Scientist: The target is a DUF4304 domain-containing protein from Cyclobacteriaceae.

Target sequence: MEVIELHQQFFTDFGFEFHSSRMLFYKSFPQGQQVVFVHYTEYPDVSYLEYNLGIRINAVEQIIHQFLPTLSDYAERSITLIQTPDAIGKSIPNRFVIEDETQLAEAILAAERFFVLNGFHWLDEMIQPENLEKAFAQQKDKGFKTQNFVYNAFRGATLARFYNPKDYPILRNFYLEQIKKREMTPFTIASFLQLLDYLDKINV

Starting nanobody sequence: QLQLVESGGGLVQAGGSMRLSCAASRNITLYLMGWHRQAPGKQRELVAKIFYGIAIYADSVKGRFTISRDNTKNTVYLQMNSLKVEDTAVYYCAAYDYETDETYWGQGTQVTVSS

Modelled complex:
Amino acid sequence: MEVIELHQQFFTDFGFEFHSSRMLFYKSFPQGQQVVFVHYTEYPDVSYLEYNLGIRINAVEQIIHQFLPTLSDYAERSITLIQTPDAIGKSIPNRFVIEDETQLAEAILAAERFFVLNGFHWLDEMIQPENLEKAFAQQKDKGFKTQNFVYNAFRGATLARFYNPKDYPILRNFYLEQIKKREMTPFTIASFLQLLDYLDKINV
Amino acid sequence: QLQLVESGGGLVQAGGSMRLSCAASRNITLYLMGWHRQAPGKQRELVAKIFYGIAIYADSVKGRFTISRDNTKNTVYLQMNSLKVEDTAVYYCAAYDYETDETYWGQGTQVTVSS
């Protein structure tokens, strides 16, 4: 039995479904999906167990992929924000080191406690795009370690246009300056300018 | 507020089997349920705990004891096989609430294993 399948009853009781081909749990809402990744990596003497939490906002991903060249299967599966447990709550590590079955069981119990105390609450807050935009705006200078800054800027600007329109003019210029300062390619800069031109012209 | 009542204890011969039950006053789905025991003159020790099908056992009982739960009946069980004299103790049901960090205990049930 795969280690992820040991979690199936737990996540199902909280309204998630198991996606066997993607090896993740997901819960749909009208604007997108909440996802939980469970990664179990085996080596000869040790295994690692890692949890990631994510939110996809369909409209945001659909818009940004008009301006970023990407494979169609990634555009359909992309996640707007992925977070590690340490950014949500401090009760579990980002990576469990697993040497035997007892350690595996203790890690799963600790992770389930984390989800009950912090994880599900965070996922439920982030289904509101205004809260997701606030998270991007608060991290606008550094971006999130779970995605490169190009995606952070494209998503942050798009979220700001729709869900923080009062600050959008300031935030769009901030992201543009950050893209320029980080020595991005001329292609990336041009693509971001095309996104900004599109966002500037739409009615919200 | 959560109340736990153990039953099923008693006298059993070494090598025998016994099943303990713990009835809860309300739904236990989101509790980490467990069994602890306290032998005369010893400290209370974990025997087994379970949450969503993930069970953990003390080394001294692995392979002999099985913890299980039936959430529709708000009940937790401890199946004890191949009992030894050193399993003699008062067995306590415990429920740990992840949200409040509180543990609720039952009154205990005596298990006595005779040689």

All structures and binding outcomes here are computed rather than measured.

What does F51Y+Y52F do in the nanobody's CDR2?

Colleague: Predicted binding is far weaker. Originally, F51 lies against target F10, L109 and E112, while Y52 meets target Q9 and F10 and hydrogen-bonds to D13. The mutant moves a hydroxyl from one ring to the other, removing that bond's donor, and cannot be placed reliably. The starting design remains the current lead.

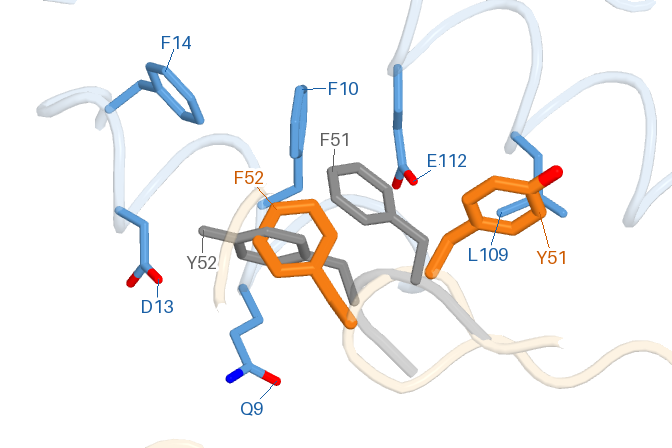
F51Y+Y52F overlaid on the earlier pose, with old side chains gray, new ones orange, and target residues, including F10, D13 and E112, blue. Here and below, any dashes link polar atoms that lie close in one sampled model; the discussion ignores those that don't recur across predictions.

Scientist: What about F51K+Y52I at the same positions?

Colleague: Predicted affinity is much lower. Both aromatic rings beside target F10 disappear, along with the hydroxyl that bonds to D13. Lost packing is a plausible cause, but there is no dependable complex to confirm it.

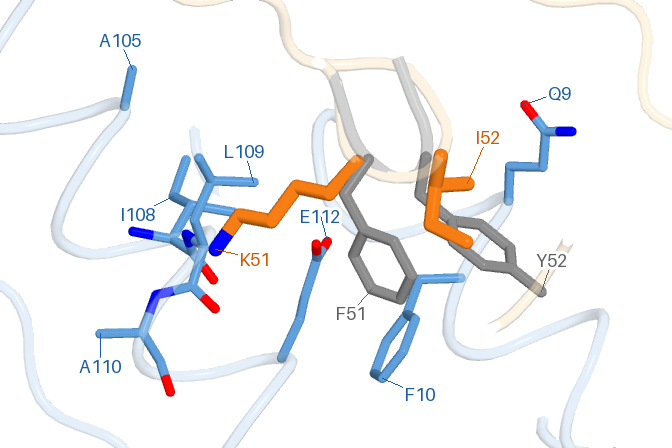
F51K+Y52I overlaid on the earlier pose near target F10, L109 and E112.

Scientist: And F51W+E99V, which also involves CDR3?

Colleague: It greatly underperforms in silico, with an uncertain binding orientation. Tryptophan may be too bulky between target F10, L109 and E112. However, valine also replaces the glutamate touching target V116, so either substitution could be responsible.

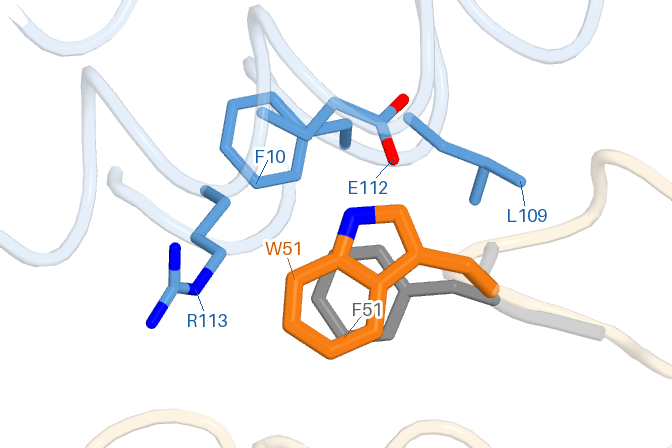
F51W beside target F10, L109, E112 and R113.

Scientist: How does L32W+I54L fare?

Colleague: Predicted binding is sharply reduced. L32 in CDR1 touches target L109, and I54 in CDR2 meets target A105, I108 and L109. A large ring and altered branching could crowd this helical surface, although the mutant's contacts are unresolved.

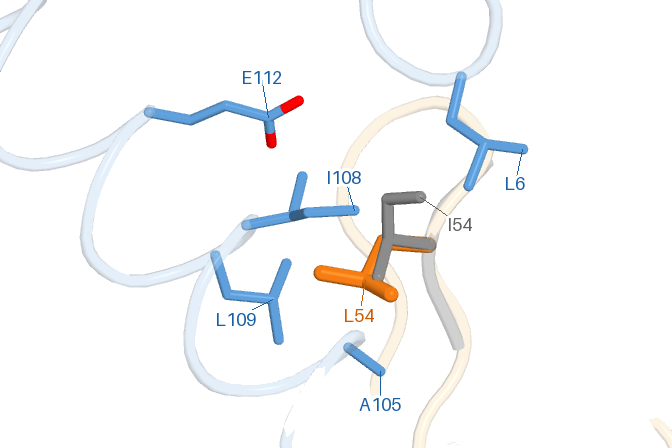
I54L overlaid on the earlier pose near target A105, I108 and L109.

Scientist: What happens with Y52M+I56H?

Colleague: Predicted affinity is far lower, and no trustworthy arrangement emerges. Methionine cannot reproduce tyrosine's hydrogen bond to target D13. Histidine puts a polar ring where CDR2's I56 rests against target A105, E106 and L109, which might also cost hydrophobic contact.

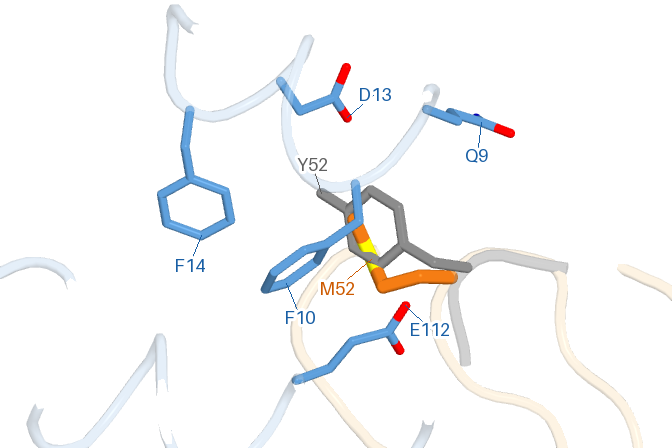
Y52M overlaid on the earlier pose near target Q9, F10 and D13.

Scientist: And F51R+I56V?

Colleague: Predicted binding is essentially unchanged, so neither substitution is kept. R51 still touches target F10 and L109 and adds a salt bridge to E112. The shorter V56 retains target A105 and E106 but loses L109. Meanwhile, binder Y98 gains contact with target E112 and V116 and a hydrogen bond to the L109 backbone. Gains and losses may cancel.

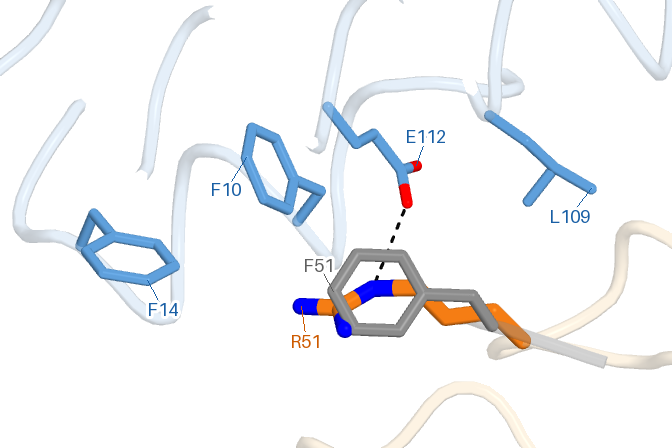
F51R beside target F10, L109 and E112.

Scientist: What does Y52F+E99R give?

Colleague: Much weaker predicted binding. The mutant removes the hydroxyl that bonds to target D13 and reverses a charge beside target V116. Its placement is unreliable, but the other Y52 mutants make the missing hydroxyl a reasonable suspect.

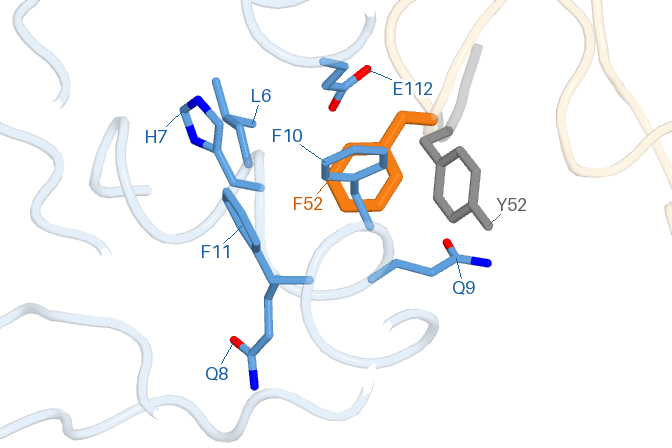
Y52F overlaid on the earlier pose near target Q9, F10 and E112.

Scientist: How about Y98M+E99S, both in CDR3?

Colleague: Predicted binding is improved, and this becomes the current lead. M98 keeps tyrosine's contact with target R113. Where E99 rested against target V116, serine only grazes V116 and L117. Binder D101 gains a salt bridge to target R113, so the slimmer side chains may help the loop pair those charges.

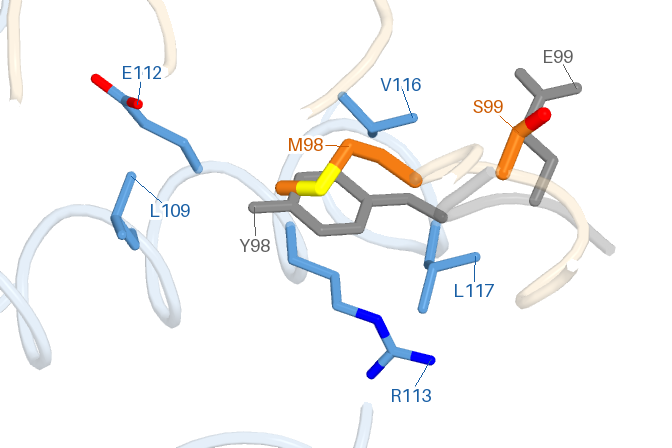
Y98M+E99S beside target R113, V116 and L117.

Scientist: What does adding G53Y+I56L in CDR2 do?

Colleague: It underperforms the current lead in silico by a wide margin. G53 has no consistent target contact, but the loop may need glycine's flexibility or small size. Leucine also changes the shape facing target A105, E106 and L109. Without a credible complex, both explanations are tentative.

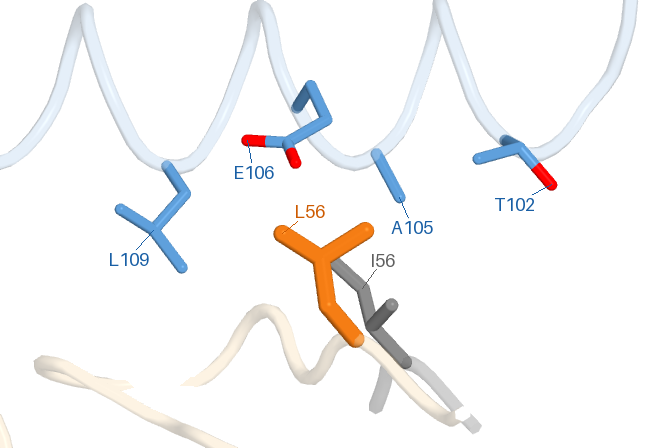
I56L beside target A105, E106 and L109.

Scientist: And A55T+Y96E?

Colleague: Predicted affinity is higher, and both substitutions join the current lead. In CDR3, E96 replaces tyrosine's hydrogen bond to target R113 with a salt bridge. In CDR2, T55 brushes target A105, whereas alanine had no steady contact. Target L109 gains contact with binder K49 but loses binder I54 and I56. A second carboxylate at R113 plausibly helps, though its effect is not isolated.

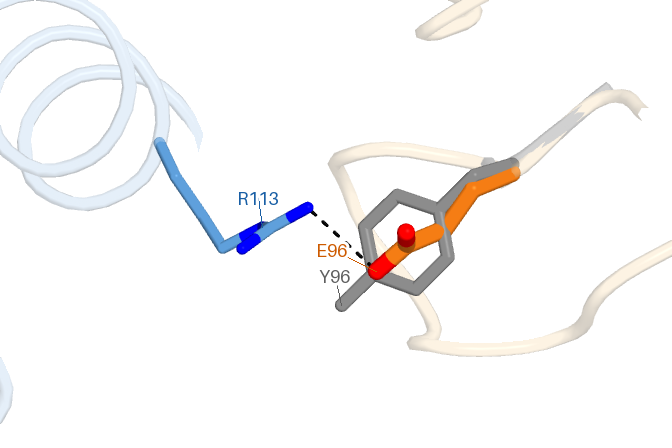
Y96E beside target R113.

Scientist: What about F51Y+I56R?

Colleague: Predicted binding is greatly reduced, leaving the orientation in doubt. Tyrosine adds a hydroxyl to the largely hydrophobic site by target F10 and L109. Arginine could in principle pair with target E106, but may be too long for isoleucine's place beside A105.

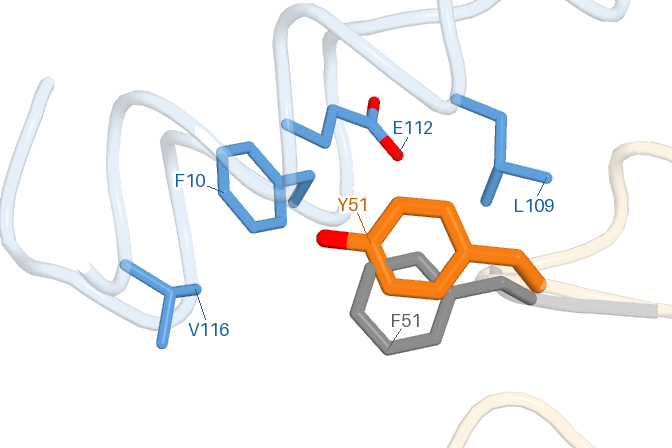
F51Y overlaid on the earlier pose near target F10, L109 and E112.

Scientist: How does L32P+S99T compare?

Colleague: Predicted affinity is much lower. Proline replaces the leucine touching target L109 and could distort the binder's backbone. Threonine adds a methyl group where serine only skims target V116 and L117. Proline seems the likelier cause, but the new contacts cannot be assigned.

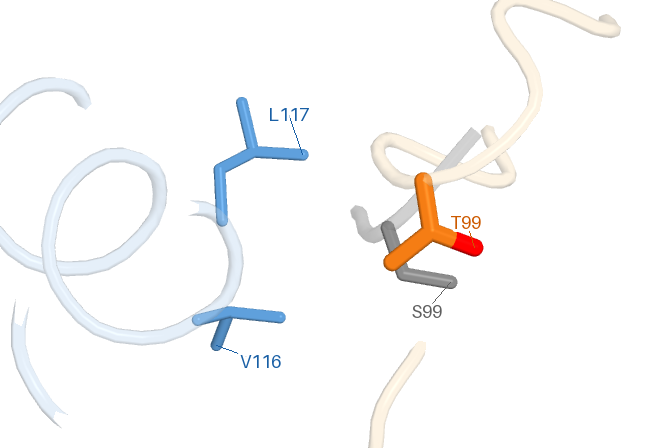
S99T overlaid on the earlier pose near target V116 and L117.

Scientist: And Y52F+M98F?

Colleague: Predicted binding is far weaker. F52 touches target F10, D13 and F14, but loses Q9 and the D13 hydrogen bond. F98 keeps target R113, adding a backbone hydrogen bond to it and contact with L117. Elsewhere, binder F51 loses target F10, and binder E96 loses its salt bridge. The new contacts apparently cannot compensate.

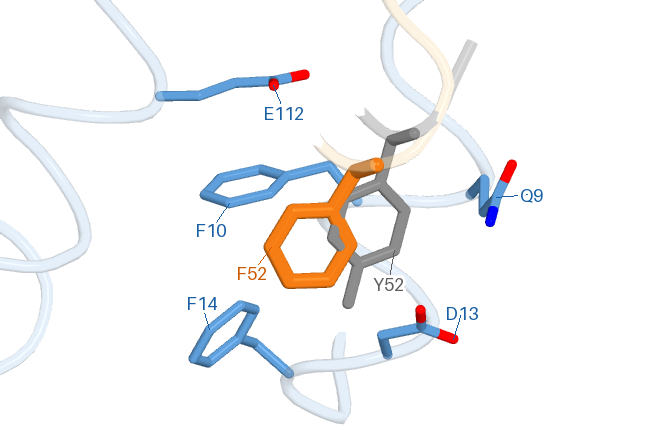
Y52F beside target Q9, F10, D13 and F14.

Scientist: What comes of I54A+S99R?

Colleague: It outperforms the current lead in silico and replaces it. A54 meets target I108 and L109, where isoleucine met A105 and I108, so a smaller side chain may settle differently against the helix. R99, like serine, only grazes target V116 and L117. These contacts do not clearly explain the gain.

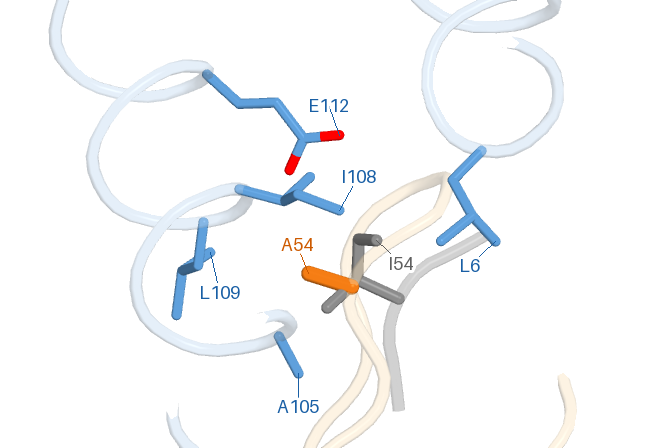
I54A beside target A105, I108 and L109.

Scientist: And F51M+Y52F?

Colleague: Predicted binding is strongly reduced. M51 keeps target L109 and E112 but trades F10 for R113. F52 leaves target Q9 and D13 and now touches F10, F14, E112 and V116. Binder F52 and G53 form backbone hydrogen bonds to target E112, while L30 in CDR1 loses target F14. This suggests that CDR2 shifts once it is no longer tied to D13.

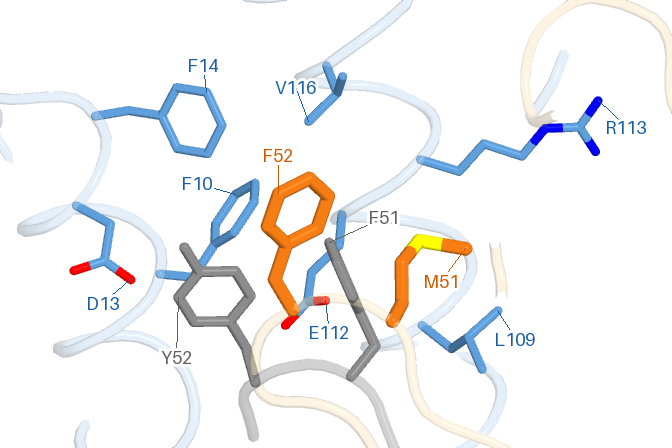
F51M+Y52F beside target F10, D13, F14, E112 and V116.

Scientist: Which design is best overall?

Colleague: The one carrying I54A+A55T+Y96E+Y98M+E99R relative to the start. Its predicted binding is far stronger than the original's, and its interface is modelled with confidence.

Final sequence: QLQLVESGGGLVQAGGSMRLSCAASRNITLYLMGWHRQAPGKQRELVAKIFYGATIYADSVKGRFTISRDNTKNTVYLQMNSLKVEDTAVYYCAAEDMRTDETYWGQGTQVTVSS

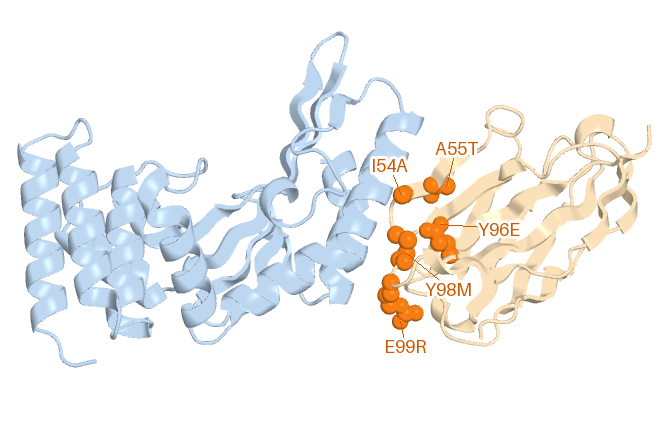
The final complex, with the target pale blue, the binder pale orange, and side chains that differ from the start as orange spheres.

Scientist: So what does this target want from a binder?

Colleague: The predictions favor hydrophobic coverage of its helices, supported by specific polar contacts. Binder L30 covers target F14, L32 covers target L109, and F51 spans target F10, L109 and E112. Arginine is tolerated at 51 alongside I56V, perhaps because it combines packing with a salt bridge. Position 52 favors tyrosine, with its ring against target F10 and its hydroxyl at D13. Every mutant replacing it has much weaker predicted binding, although each carries a second substitution.

Around target R113, the predictions favor acidic binder residues, E96 and D101, with flexible M98 alongside. Compact aliphatic side chains suit positions 54 and 56, which face target I108 and L109, and A105 and E106, respectively. Framework K62 adds a hydrogen bond to target T102, while peripheral position 99 accepts serine or arginine.

Because substitutions come in pairs, individual effects remain inferences. Still, the predictions argue against losing the Y52 hydroxyl, enlarging the ring at 51, putting tryptophan or proline at 32, adding bulk at 53, or disturbing the salt bridges to target R113.